The target was a universal stress protein from Bacillaceae.

Target sequence: MSLKYQNILIGIDGSSEAEWALKKAIDVAKRNDATLVITHVIDTLSFAITETYDTAPALDKAKEYALSLLEKYKVQAKENGLSNVVIEVEYGSPKTFMTKKMISKYEIDLVVCGATGMTALERFMLGSVSSYITRHAPCDVLVVRTPEK

Starting minibinder sequence: GIEDAMRRIRRRIRRLKRKGKLDDDDVRKLIMLFKKFLRMLRDFEDDPDLAKKRIMNQLKIAMPDDEEMYEMVREGLEEEVRRMRRRGGFRR

Computed backbone of the complex, before any changes:
Amino acid sequence: MSLKYQNILIGIDGSSEAEWALKKAIDVAKRNDATLVITHVIDTLSFAITETYDTAPALDKAKEYALSLLEKYKVQAKENGLSNVVIEVEYGSPKTFMTKKMISKYEIDLVVCGATGMTALERFMLGSVSSYITRHAPCDVLVVRTPEK
Amino acid sequence: GIEDAMRRIRRRIRRLKRKGKLDDDDVRKLIMLFKKFLRMLRDFEDDPDLAKKRIMNQLKIAMPDDEEMYEMVREGLEEEVRRMRRRGGFRR
Repeated sequence: MSLKYQNILIGIDGSSEAEWALKKAIDVAKRNDATLVITHVIDTLSFAITETYDTAPALDKAKEYALSLLEKYKVQAKENGLSNVVIEVEYGSPKTFMTKKMISKYEIDLVVCGATGMTALERFMLGSVSSYITRHAPCDVLVVRTPEK
Repeated sequence: GIEDAMRRIRRRIRRLKRKGKLDDDDVRKLIMLFKKFLRMLRDFEDDPDLAKKRIMNQLKIAMPDDEEMYEMVREGLEEEVRRMRRRGGFRR
């Protein structure tokens, strides 16, 4: 009987919504004795449309920041009693990485994502990446809502 | 001009969307990217080869993992560069 999650994936973008979702992902990973893969995918298409003529230095800085951020989250997870934590920073499409590449690489059976785009801007639309994940991931998806203040 | 170029580029984007390769957010981002590239071609129309080189470097960085999308953008852009050279500029 295999009702326990073994490998859990969370995508982090540095928002408070993602930080709240990470707390949930850590708790779920502990209850399941699962490996938690904490990832940030630097969306290179989005970077390209926001930079005028030279995106390479901005992408290098984004990677350095992302690695620093994920190391802090790895420490946080270990301090909360989770022993199996992996961090990963990638360049590319968040949609592709979160629904295909990372899932295949780590044999992910649960994807955790924040409800950004569902509550943060008072819109009725799910955020683009979260919406894509819920429709295309080949495994269970947990959408974590940030508590209202 | 840029309006005619964007009309041709939107047609290319719609073809990929019909194939299920793009969602609405992808379409929006691609439209913004093409507009950026067309502005670069306009801003550097005196040296279209340099503009093209800079654009192609940015495109390679933007789409490291989707060959079909990369080729669609590359082909659309190269057609616009060819049209620009025949007219002696990008303005209408």

All structures and binding outcomes here were predicted in silico from a model's assessment of the interface, not measured.

Candidate 1 carried K29V. In binder helix 2, K29 formed a salt bridge with target D43, hydrogen-bonded to S46 and lay against L45 and I49. The substitution was predicted to be harmful, and the starting design remained the incumbent. No reliable bound structure emerged. Valine, nonpolar and branched close to the backbone, may have suited neither the helix nor this partly polar patch.

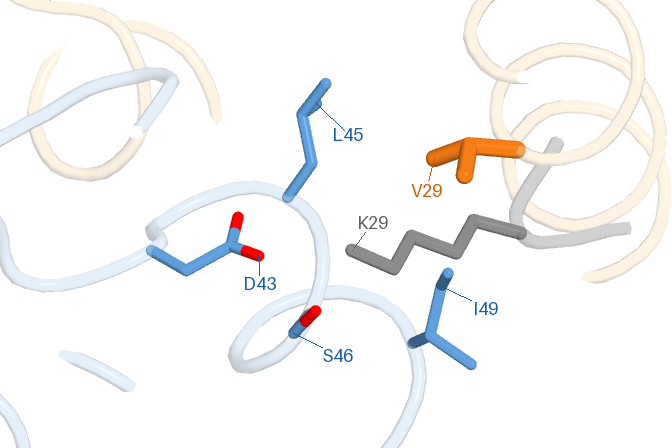
K29V beside target D43, L45, S46 and I49, with the old side chain in gray, the new one in orange and target residues in blue. Here and below, any dashes link polar atoms that lie close in one sampled model; the discussion ignores those that don't recur across predictions.

Candidate 2 carried K36Y. This helix 2 lysine hydrogen-bonded to the backbone of target A48 and E51 and touched T52. Predicted binding was reduced, and the binder could not be placed with confidence. A lysine amine can donate hydrogen bonds to several backbone carbonyls at once, an arrangement that a rigid tyrosine probably could not reproduce.

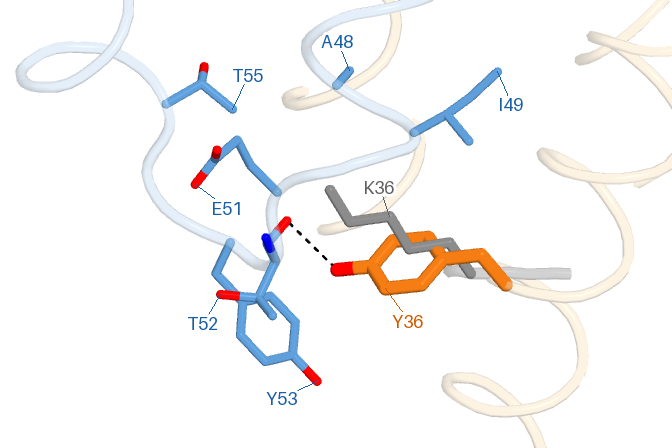
K36Y with target A48, I49, E51, T52, Y53 and T55.

Candidate 3 combined L33I+K36R+F44V+A62V. In helix 2, L33 rested on target L45, A48 and I49, K36 engaged the target backbone, and F44 contacted target Y53. In helix 3, A62 sat against target L45 and used its backbone to hydrogen-bond with T44 and L45. The calculation disfavored the set, and it was dropped. The binding geometry was uncertain. Three new beta-branched residues may have disturbed the helices or their fit, but no single substitution could be blamed.

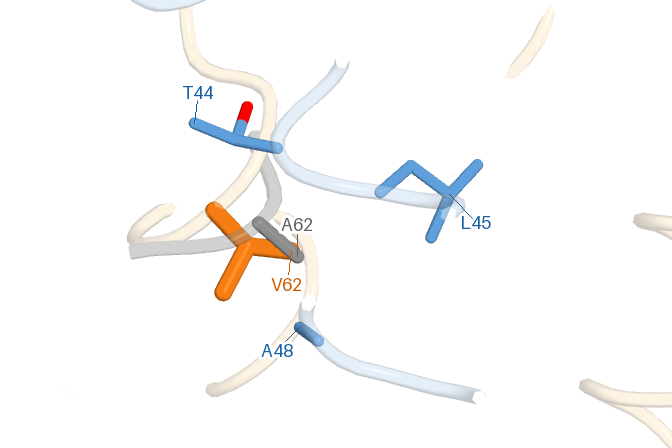
A62V near target T44, L45 and A48.

Candidate 4 carried Q58E. In helix 3, Q58 leaned on target Y53 and hydrogen-bonded to its backbone. Predicted binding was greatly improved, and this candidate became the incumbent. E58 lay along target Y53, D54 and T55, hydrogen-bonding to both the backbone and side chain of T55, while binder I61 also gained contact with T55. A carboxylate can accept hydrogen bonds from a backbone amide and a threonine hydroxyl together. That pairing likely outweighed the repulsion from nearby target D54.

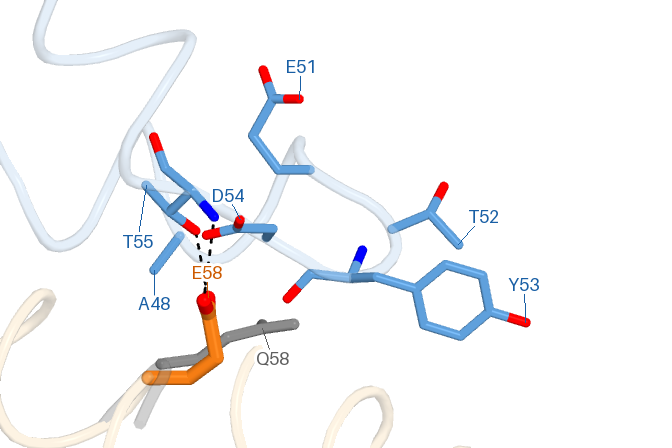
Q58E alongside target A48 and the stretch from E51 to T55.

Candidate 5 carried L33V, at the leucine that met target L45, A48 and I49. It was predicted to be strongly deleterious and was not kept. The model found no dependable way to seat the binder. Valine preserved the hydrophobic character, but its shorter reach and weaker helix preference probably compromised the fit against the target helix.

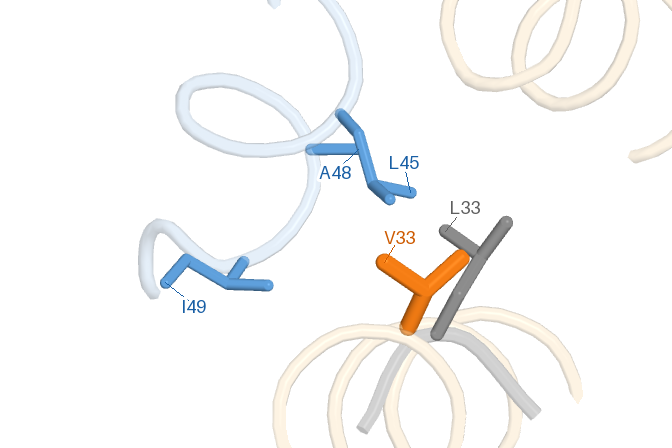
L33V facing target L45, A48 and I49.

Candidate 6 combined D23R+D26S+F44Y+D65E. Binder D23, in a loop, and D26, in helix 2, both formed salt bridges with target K95. F44 touched target Y53, and loop residue D65 paired with target K101. The candidate was predicted to bind much worse, leaving the incumbent in place. Its contacts could not be read reliably. Removing two acids and adding a positive charge beside target K95 was a plausible cause, although F44Y and D65E could also have contributed.

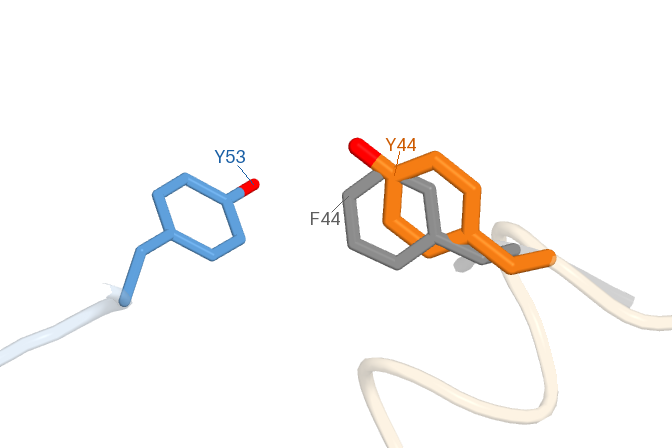
F44Y next to target Y53, with the variant superimposed on the earlier design's pose.

Candidate 7 carried M32L, at a helix 2 methionine that contacted target I49. The substitution was predicted to be neutral, so the incumbent retained methionine. L32 kept the I49 contact, while binder I61 newly touched target L59 and binder P64 touched target Y91. These additions brought no evident benefit. Either side chain seemed able to cover the nonpolar surface of I49.

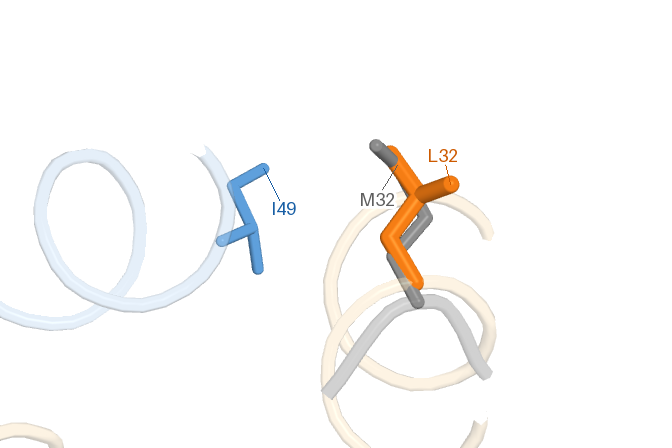
M32L opposite target I49.

Candidate 8 carried A62W. The alanine nestled against target L45, with its backbone hydrogen-bonded to T44 and L45. Predicted binding was sharply reduced, and the candidate was discarded. No trustworthy complex was obtained. With the two backbones close enough to bond directly, there was probably too little room for an indole ring.

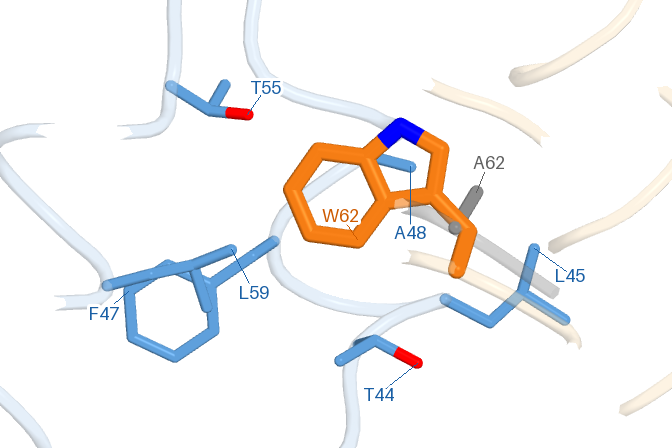
A62W among target T44, L45, F47, A48, T55 and L59.

Candidate 9 combined D23E+K29S+E58D+A62K. D23 paired with target K95 and K29 with target D43, while E58 hydrogen-bonded to target T55 and A62 adjoined target T44 and L45. The calculation strongly disfavored the combination, and the incumbent stood. The binder's placement was unresolved. Lysine may have crowded position 62, and aspartate may have fallen short of target T55, but the four effects could not be separated.

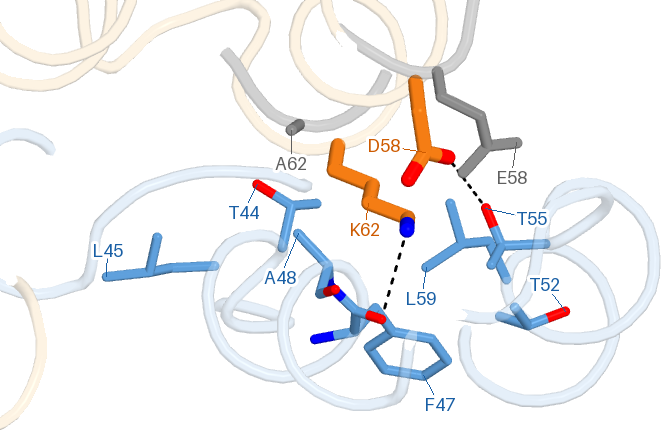
A62K and E58D with target T44, L45, F47, A48, T52, T55 and L59.

Candidate 10 combined M32L+F44H+E58N+Y70Q. M32 touched target I49, F44 touched target Y53, and E58 ran along target Y53 to T55. Y70, in helix 4, had no persistent target contact. The set was predicted to be very harmful and was rejected. It yielded no credible bound arrangement. Since M32L alone had been neutral, suspicion fell on the others: loss of the carboxylate at 58, a more polar ring at 44, or altered packing within the binder at 70.

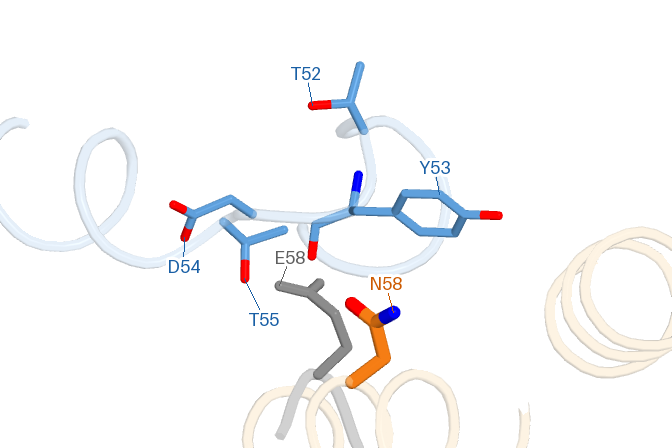
E58N beside target T52, Y53, D54 and T55.

Candidate 11 combined E3R+M32L+N57K+L59I. M32 lay against target I49, whereas binder E3 in helix 1 and N57 and L59 in helix 3 made no lasting contact with the target. The combination was predicted to be beneficial and became the incumbent, adding all four substitutions to Q58E. K57 formed a salt bridge with target D54, L32 still met target I49, and binder I61 gained contact with target A56. R3 and I59 stayed out of the interface. The new charge pair was the likeliest explanation, perhaps also easing repulsion between binder E58 and target D54, though N57K was never tested alone.

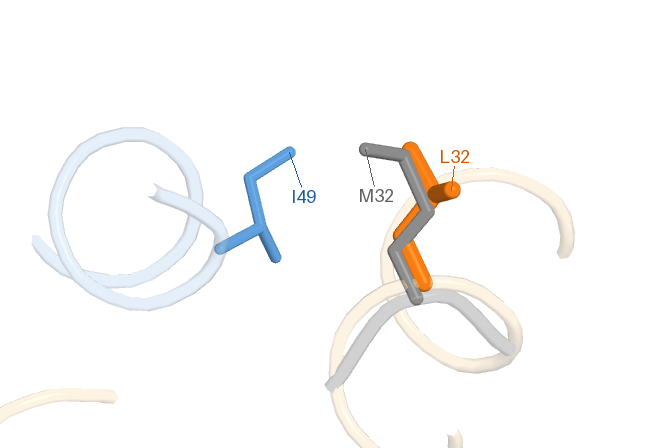
M32L shown with target I49.

Candidate 12 combined D25V+K29H+K36M+R39Y, all in helix 2. In the incumbent, D25 paired with target K95, and K29 engaged target D43, L45 and S46. K36 hydrogen-bonded to the backbone of target A48 and T52, and R39 only grazed target Y53. Predicted binding was greatly reduced, and nothing was carried forward. New contacts could not be assigned. Losing four charged side chains together probably cost several polar interactions; methionine, for example, could not donate the hydrogen bonds that K36 had supplied.

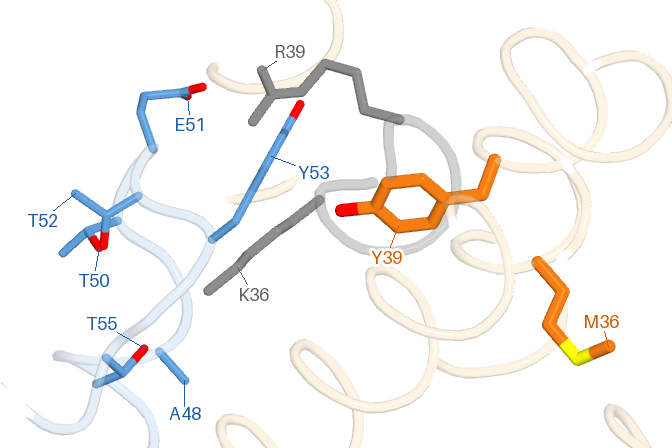
K36M and R39Y near target A48, T50 to Y53 and T55, with the variant overlaid on the earlier design's pose.

Candidate 13 combined D25E+L32V+M40L+E58K. D25 formed a salt bridge with target K95, L32 and M40 rested on target I49 and Y53 respectively, and E58 hydrogen-bonded to target T55. The candidate was predicted to bind far worse and was set aside. The model did not settle on a binding mode. Although lysine at 58 would have complemented the charge of target D54, it could not accept hydrogen bonds from T55. That loss may have mattered, as may the reshaped side chains at 25, 32 and 40.

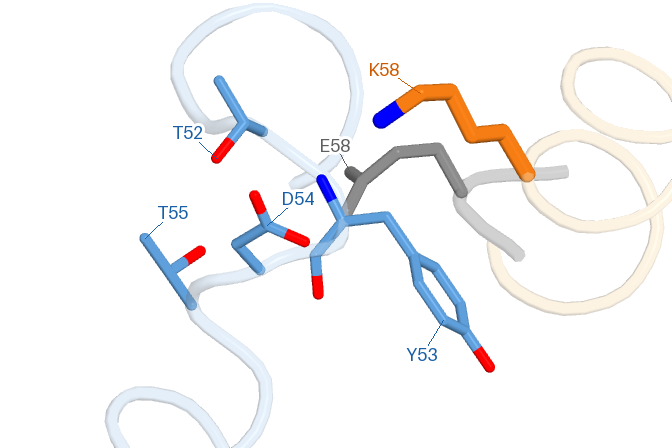
E58K next to target T52, Y53, D54 and T55.

Candidate 14 combined D4E+K21V+L30E+M72I. D4 in helix 1, K21 in a loop and M72 in helix 4 had no consistent target contacts, and L30 in helix 2 merely brushed target L45. The calculation favored the set, which became the incumbent. V21 lightly touched target K95 and Y132, E30 still only skimmed L45, and E4 and I72 remained outside the interface.

Elsewhere, binder D23 and K36 gained hydrogen bonds to target S128 and T55, respectively. Binder L33 shifted its contact from target I49 to L45, and binder D65 lost its contacts with target G92 and S93. Removing a positive charge near target K95 may have helped, but the contacts did not clearly explain the gain.

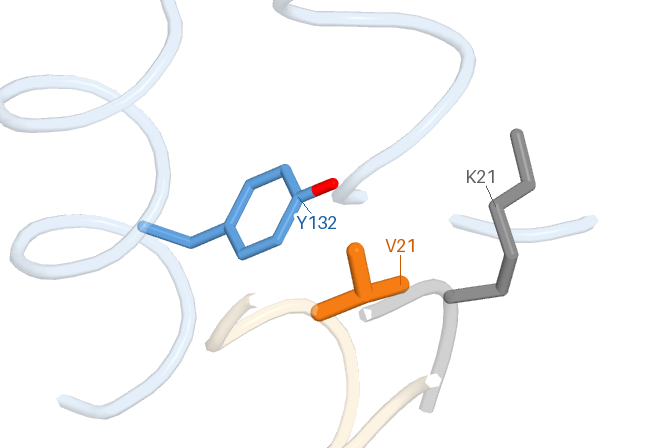
K21V near target Y132, with the old binder superimposed on the new pose.

Candidate 15 carried K29N. The lysine still paired with target D43, hydrogen-bonded to S46 and touched L45 and I49. Predicted binding was essentially unchanged, and the incumbent kept K29. N29 maintained contact with target L45 and I49 but lost both polar interactions. Binder K36 gained a hydrogen bond to the backbone of target Y53, while binder E58 lost one to the backbone of target D54. The D43 salt bridge therefore appeared dispensable here. The earlier K29V penalty may have reflected valine's shape or lack of polarity, although it arose in a different background.

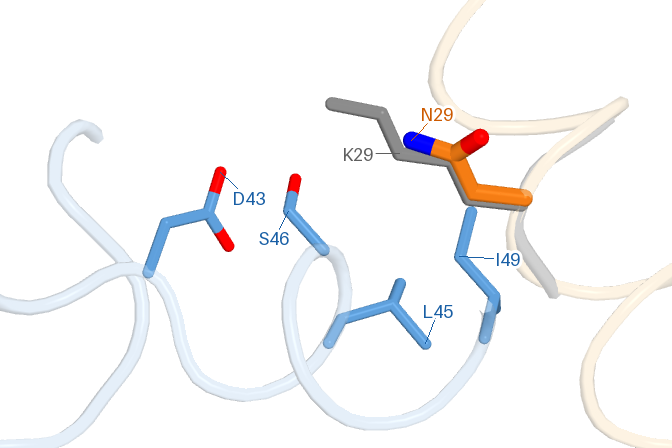
K29N with target D43, L45, S46 and I49.

The best design overall was candidate 14, which carried E3R+D4E+K21V+L30E+M32L+N57K+Q58E+L59I+M72I. It was predicted to bind far better than the starting design, and its interface was modelled with confidence.

Final sequence: GIREAMRRIRRRIRRLKRKGVLDDDDVRKEILLFKKFLRMLRDFEDDPDLAKKRIMKEIKIAMPDDEEMYEIVREGLEEEVRRMRRRGGFRR

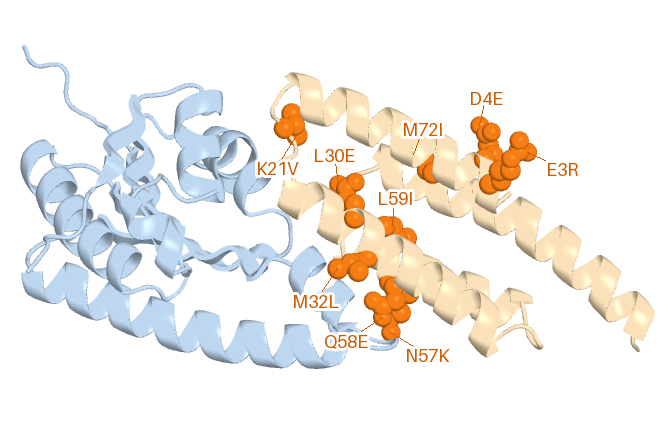
The whole final complex, with the target in pale blue, the binder in pale orange and side chains that differ from the start as orange spheres.

Taken together, the predictions favored a binder whose helices 2 and 3 engaged the target from D43 to L59. The clearest preference was for glutamate at binder position 58, hydrogen-bonded to target T55. Lysine at 57, paired with target D54, probably helped too. The favored designs kept a small alanine at 62, where the backbone met target T44 and L45, and a lysine at 36 that donated hydrogen bonds to the target backbone.

For nonpolar contact, the predictions favored leucine at binder position 33 against target L45 and accepted leucine or methionine at 32 against target I49. Position 29 tolerated lysine or asparagine. The best design also set binder M40, D43 and F44 around target Y53, binder I61 against target T55, A56 and L59, and acids at 23, 26 and 65 opposite target K95 and K101, though none of these was tested individually.

The calculation disfavored valine at binder position 29 or 33, tyrosine at 36 and tryptophan at 62. It also disfavored every combination that replaced E58 or removed the acids facing target K95.